# Fitting a helical minibinder to CheD

The surface this binder covers on CheD, a probable chemoreceptor glutamine deamidase from Clostridiaceae, has two kinds of terrain. On one side, strands present threonines and basic side chains. Beside them, loops offer exposed backbone, glycines and hydrophobic side chains. The binder, 66 residues long, lays two helices across this surface.

Target sequence: MKVGIADYKIGTSPQKLITLGLGSCVGIALYDKVKKVGGLSHIMLPDSTAFHRDVKEEKFADTAIPKMIRELCGGSLNTRNLVAKIAGGASMFKFPDKKMTSDIGRRNVEAVEKVLNELGIPILGSHTGGSVGRTMVVDLETFVVDIRTASKSITVL

Starting binder: NEELLQRRVEQIERVRRRQAKIAEKEFEKRVKKEGKKNKKKIFLEVYLWYLSDVEEEIQEIIEEFQ

The two are predicted to dock like this:
Amino acid sequence: MKVGIADYKIGTSPQKLITLGLGSCVGIALYDKVKKVGGLSHIMLPDSTAFHRDVKEEKFADTAIPKMIRELCGGSLNTRNLVAKIAGGASMFKFPDKKMTSDIGRRNVEAVEKVLNELGIPILGSHTGGSVGRTMVVDLETFVVDIRTASKSITVL
Amino acid sequence: NEELLQRRVEQIERVRRRQAKIAEKEFEKRVKKEGKKNKKKIFLEVYLWYLSDVEEEIQEIIEEFQ
């Protein structure tokens, strides 16, 4: 099942979820290890409250993650059995100002981590930062997550 | 299917690199015209534009293979 940019999908064992094109964006895999159901979200920006228009909830860390959880958990934010794995948050500009005020990839990762921490969801693995794009493949049977890059490297989370 | 997936991963990386170079040039151009005092604002505006163009192009690649 393919997850597009600024979107999420819910699936069940033994399905696989995939999202391509994680540059500065972050992929968030959530899994209920008891029910063997999960989701994969592809967020673009950290904070929906900075925008007054074009508030598609799936686009932002602060709105997409809770929305996906409610759908996964039958309309509630019941997070007791949920675990997470995340990837993305690359810096896509080679020579940015060293002042560090403009690293959107880092801001996305920080926002995702903040939301998951506030909801009590442990992050079991991460592959974030750097300067390369990532593809995230989630196996809902095992919760094994593969991270792929253009160099053909595969990292298992 | 593995070979096709890897080709899509590589195609997407090429798109991101090309668009990032375009955005870097636009950022430099705007900083020269508008001044260093506005760097933070200029960067955010250029980045949001870059993200919009990259999103559209990459989404087409993803949809082609659904």

All structures and binding outcomes here are computed, and none has been checked by experiment. Each round edits the incumbent, meaning the best design so far.

## Round 1: V9T

V9T is predicted to tighten the binder's hold. Valine in helix 1 rests against target T135 and T149. Threonine keeps the T149 contact, hydrogen-bonds to target T135 and reaches target R148, while binder Q6 also gains a hydrogen bond to R148. A hydroxyl on a side chain of similar size likely suits these polar strands. The edit is kept.

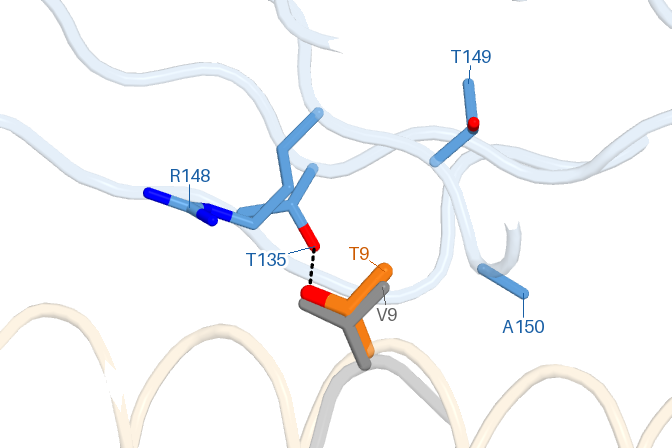
V9T near target T135, R148 and T149, with the old side chain gray, the new one orange and target residues blue. The close-ups each come from a single predicted structure, whose polar contacts are dashed; the description keeps to bonds found in a majority of the models.

## Round 2: R16L + K39A + I62V

With R16L + K39A + I62V, modelled binding rises sharply. Binder position 16 keeps target M92 but leaves G23, and position 62 trades target L20 for K2. A39 meets target M100, where lysine had no lasting partner. Binder K36 and F27 also engage target M100 and T101, respectively, although binder Y47 loses its hydrogen bond to target S24.

Removing two long, positive side chains may let the helices settle against the loops, but no single edit can be credited. All three carry forward.

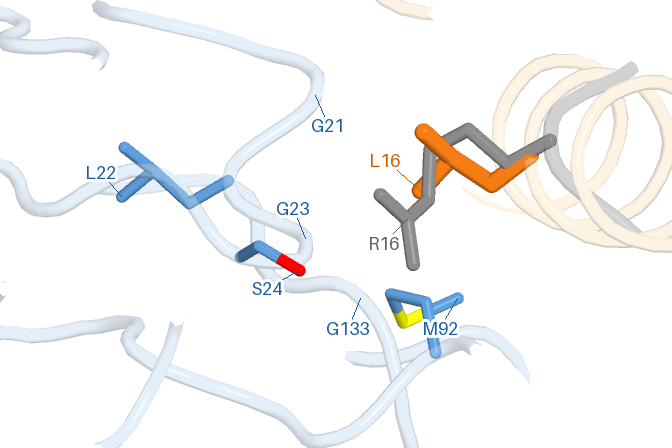
R16L beside target G21, G23 and M92.

## Round 3: K36L

K36L probably leaves predicted binding just as tight. Both side chains lie against target M100, so the hydrocarbon stem of lysine may already supply what leucine offers. The incumbent stays.

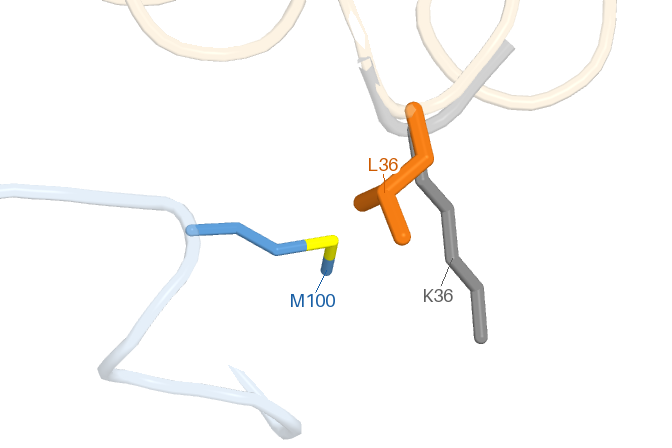
K36L beside target M100.

## Round 4: E55D

The computed effect of E55D on binding is favorable. Either acid in helix 2 touches target I5, and the only other difference is that binder Y47 loses touch with target S24. The contacts don't explain the gain, though a shorter side chain might fit more easily beside the isoleucine. D55 joins the incumbent.

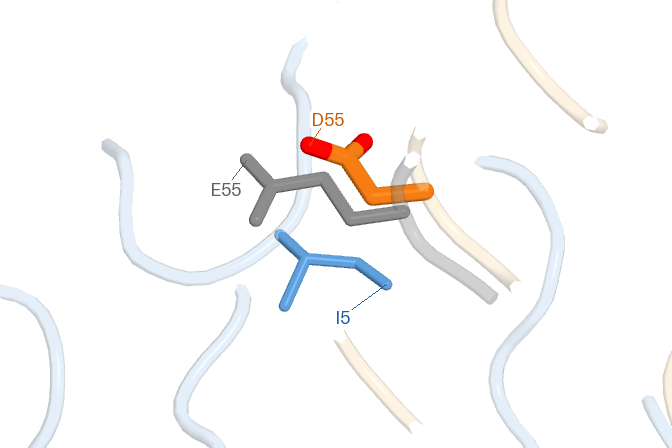
E55D beside target I5.

## Round 5: E24L

With E24L, binding is expected to stay level with the incumbent. Glutamate lies along target F93, K94 and F95 and hydrogen-bonds to the K94 backbone. Leucine retains only F95. A greasier contact with that ring may offset the losses, and the edit is not kept.

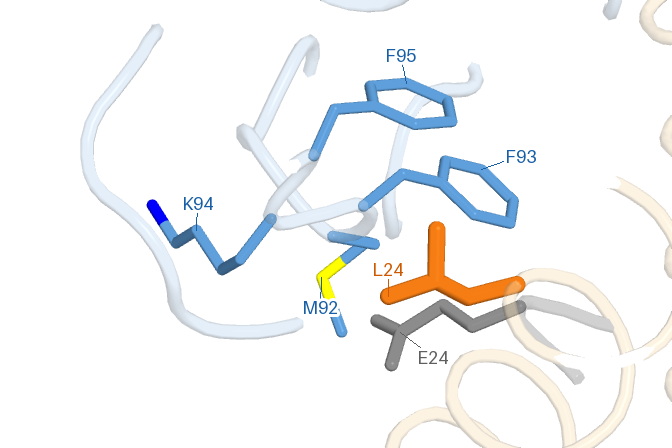
E24L near target F93, K94 and F95.

## Round 6: E2K + R17N

E2K + R17N makes the predicted hold neither tighter nor looser. Reversing the charge at binder position 2 removes a salt bridge to target R148. N17 gives up a hydrogen bond to the target S131 backbone and only grazes target M92. Neither polar link appears essential, perhaps because water competes for both. The incumbent stands.

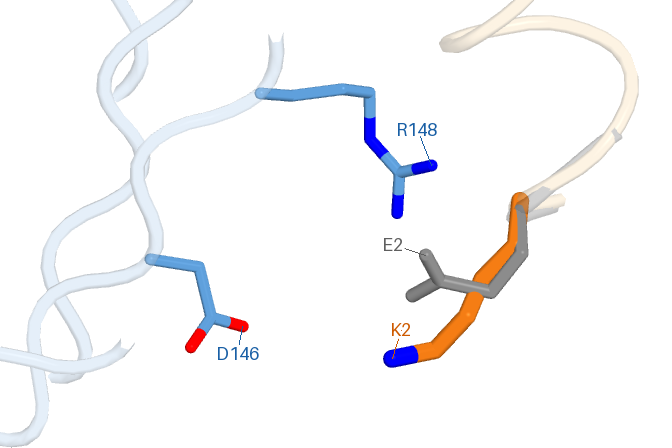
E2K near target D146 and R148.

## Round 7: R8M + L51I

After R8M + L51I, modelled binding rises. Binder R8 only brushes target L20, and M8 has no stable partner. In helix 2, position 51 keeps target M44 and exchanges C25 for I5. Binder L16 shifts to target G23 as binder A20 takes over target M92.

Improved hydrophobic fit at position 51 is plausible, but an indirect contribution from M8 cannot be excluded. Both edits are kept.

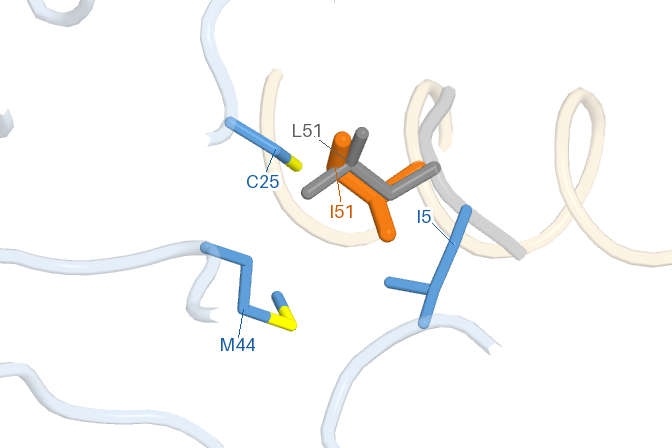
L51I among target I5, C25 and M44.

## Round 8: Q6D + F27M + A39L

Q6D + F27M + A39L likely leaves computed affinity where it is. Binder D6 forms a salt bridge with target R148, replacing glutamine's hydrogen bonds to that residue and the target T149 backbone. M27 holds target F95 but loses M100 and T101, while L39 touches target M100 as alanine does. Gains and losses may cancel, and none of the edits is kept.

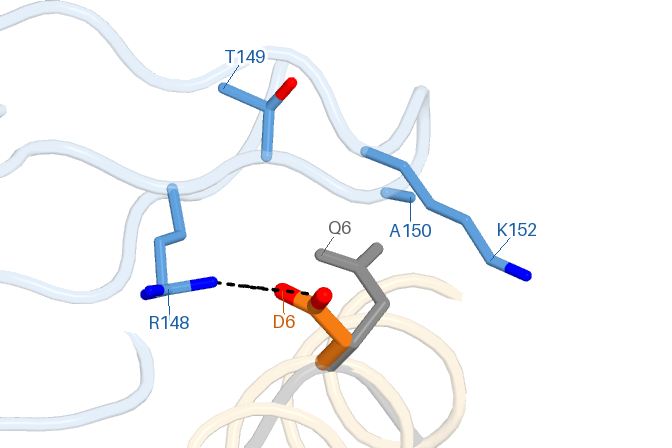
Q6D near target R148, T149 and K152.

## Round 9: E10K + A23M + K36R

The predicted effect of E10K + A23M + K36R on binding is neutral. Binder position 10 touches target A150 with either charge. M23 adds target F95 to the existing F93 contact, while R36 lets go of target M100. One hydrophobic contact may simply be traded for another, and the incumbent is unchanged.

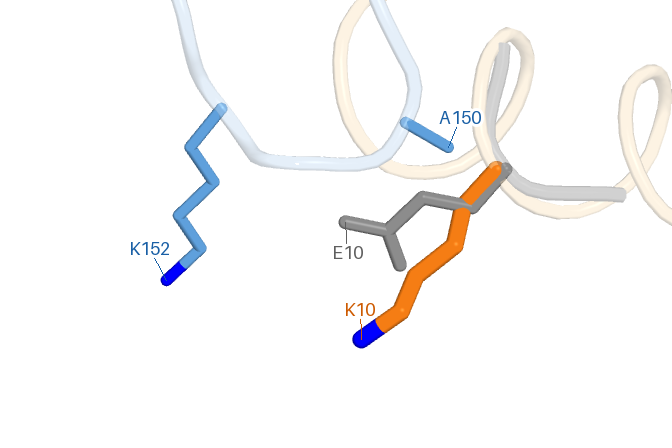
E10K near target A150 and K152.

## Round 10: F27V

F27V is expected to bind about as well as the incumbent. Phenylalanine spans target F95, M100 and T101, whereas valine reaches only F95. The ring's extra reach therefore seems dispensable, consistent with methionine in round 8. Binder F27 stays.

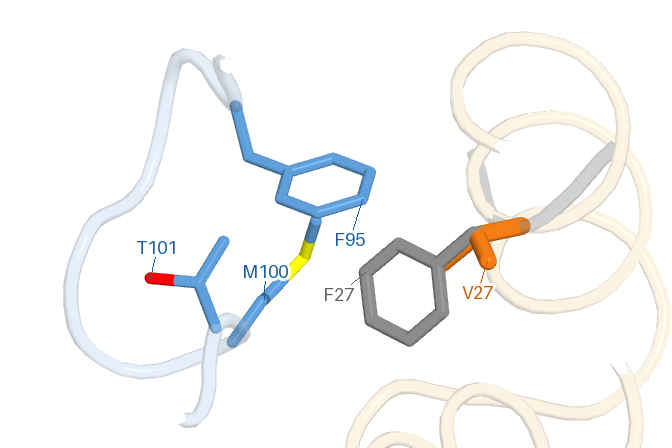
F27V near target F95, M100 and T101.

## Round 11: E2T + D55N

E2T + D55N neither tightens nor loosens the modelled hold. Binder T2 loses the salt bridge to target R148, and N55 keeps the contact with target I5. Asparagine is about the size of aspartate, which suggests that length matters more than charge at position 55. Neither edit carries forward.

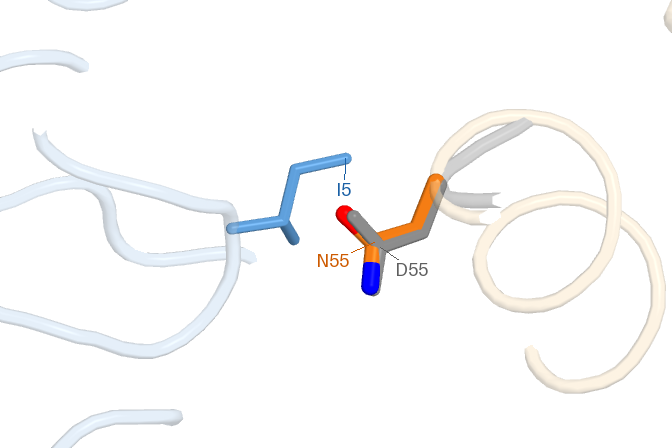
D55N beside target I5.

## Round 12: L44F

With L44F, predicted binding holds steady. Leucine already touches target F51, and phenylalanine adds target L45, while binder A20 loses target M92. More hydrophobic bulk here seems to bring no net benefit, so the binder keeps L44.

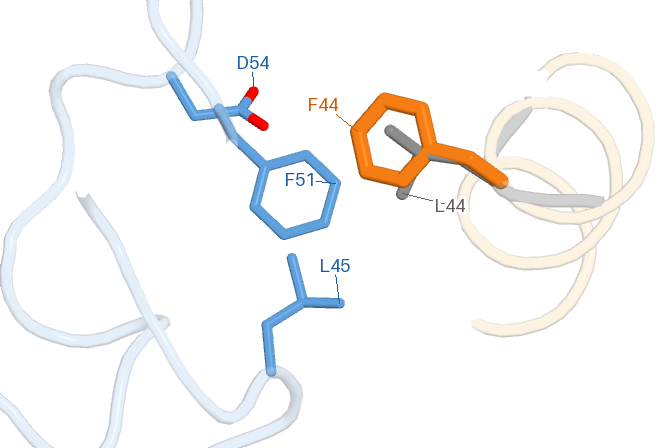
L44F near target L45, F51 and D54.

## Round 13: L16E

L16E probably leaves the binder just as tightly bound in the model. Leucine rests on target G23. Glutamate hydrogen-bonds to that backbone and touches target G21 and M92, perhaps just repaying the cost of partly burying a charge. Position 16 apparently need not be hydrophobic, but the incumbent keeps leucine.

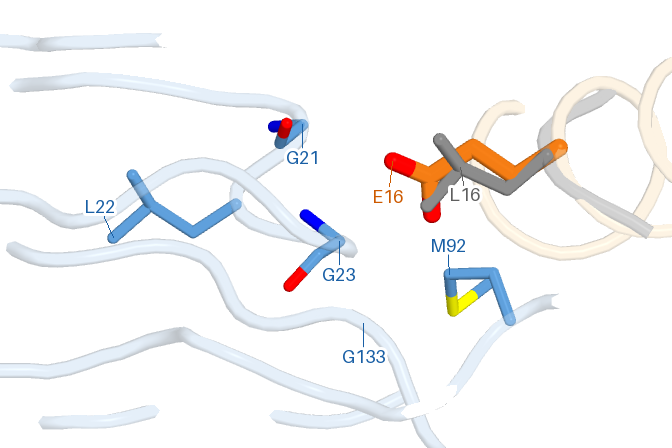
L16E beside target G21, G23 and M92.

## Round 14: Y47N + I51F

The computed effect of Y47N + I51F on binding is unfavorable. Binder Y47 hydrogen-bonds to the target M44 backbone and lies against target L45, F93 and I104. Asparagine keeps only the last two. The new phenylalanine at binder position 51 retains target M44 but swaps I5 for C25, and binder E28 loses target P96.

Asparagine may be too short to bridge these loops, or the new ring may be too bulky. The pair cannot separate those causes, and both edits are dropped.

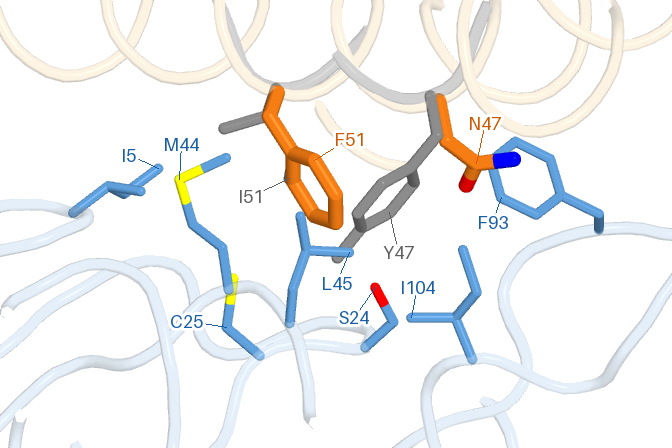
Y47N + I51F among target I5, C25, M44, L45, F93 and I104.

## Round 15: R17K

With R17K, binding is expected to match the incumbent's. Arginine now only skims target S131 and V132, while lysine touches target M92 and hydrogen-bonds to the S131 backbone. As in round 6, that bond seems to count for little. The edit is not kept.

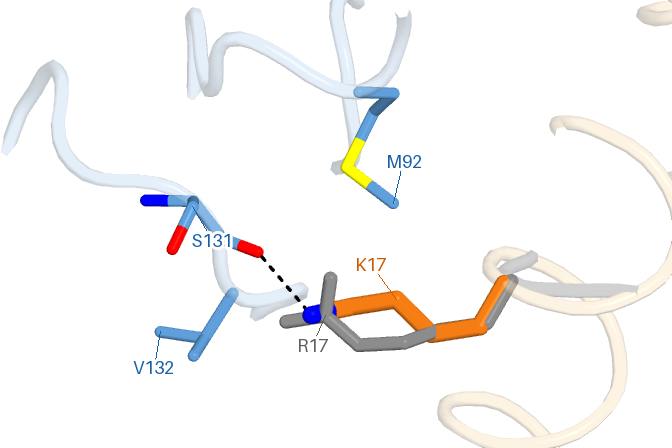
R17K near target M92, S131 and V132.

## Round 16: E2D + K36Y + I51M

E2D + K36Y + I51M leaves the predicted hold about the same. Binder D2 preserves the salt bridge to target R148, and Y36 stays on target M100. M51 adds target C25 while keeping I5 and M44. Each replacement seems able to do its predecessor's job, and the incumbent remains.

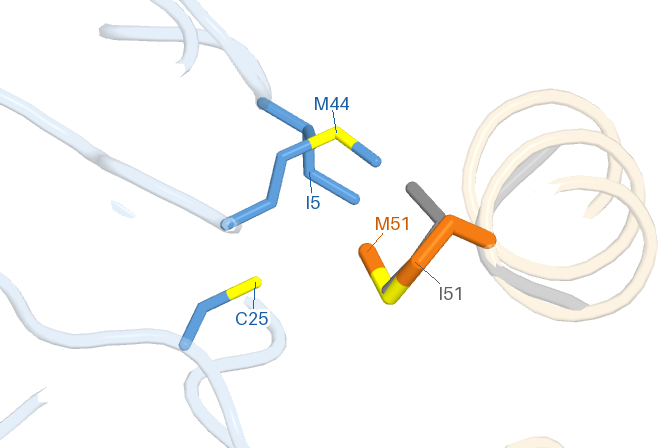
I51M among target I5, C25 and M44.

## The resulting design and what CheD wants

The best design is the incumbent from round 7, carrying R8M + V9T + R16L + K39A + L51I + E55D + I62V. It is predicted to bind far better than the start, with a confidently modelled interface.

Final binder: NEELLQRMTEQIERVLRRQAKIAEKEFEKRVKKEGKKNAKKIFLEVYLWYISDVDEEIQEIVEEFQ

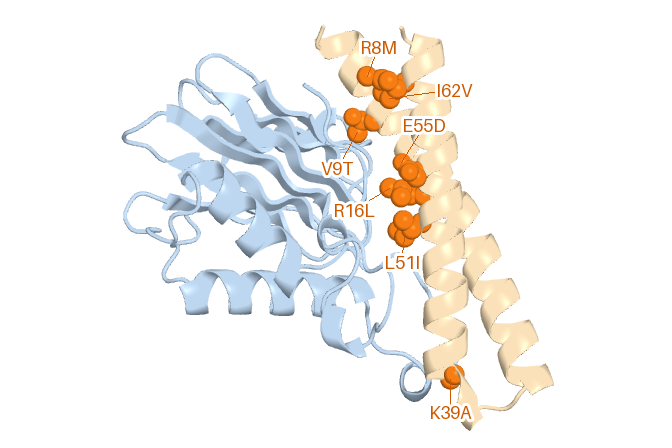
The whole final complex, with the target pale blue, the binder pale orange and side chains that differ from the start as orange spheres.

Against the target's strands, the predictions favor polar side chains on helix 1. The clearest case is a small hydroxyl-bearing residue at binder position 9, facing target T135. Binder Q6 and E13 add hydrogen bonds nearby.

Against the loops, the modelled interface is largely hydrophobic. Binder A20, A23, F43, Y47 and Y50 surround target F93, although most of these are never varied. At binder position 51, the predictions favor isoleucine or methionine, which reach both target I5 and M44. At 55, they favor a short side chain such as aspartate or asparagine over glutamate. The largest predicted gain comes from leucine at 16, alanine at 39 and valine at 62 together.

The combination to avoid is asparagine at 47 with phenylalanine at 51. The substitutions tried at binder positions 2, 10, 17 and 36, and added bulk at 23 or 44, bring no predicted benefit, so an extra contact alone is weak grounds for keeping an edit.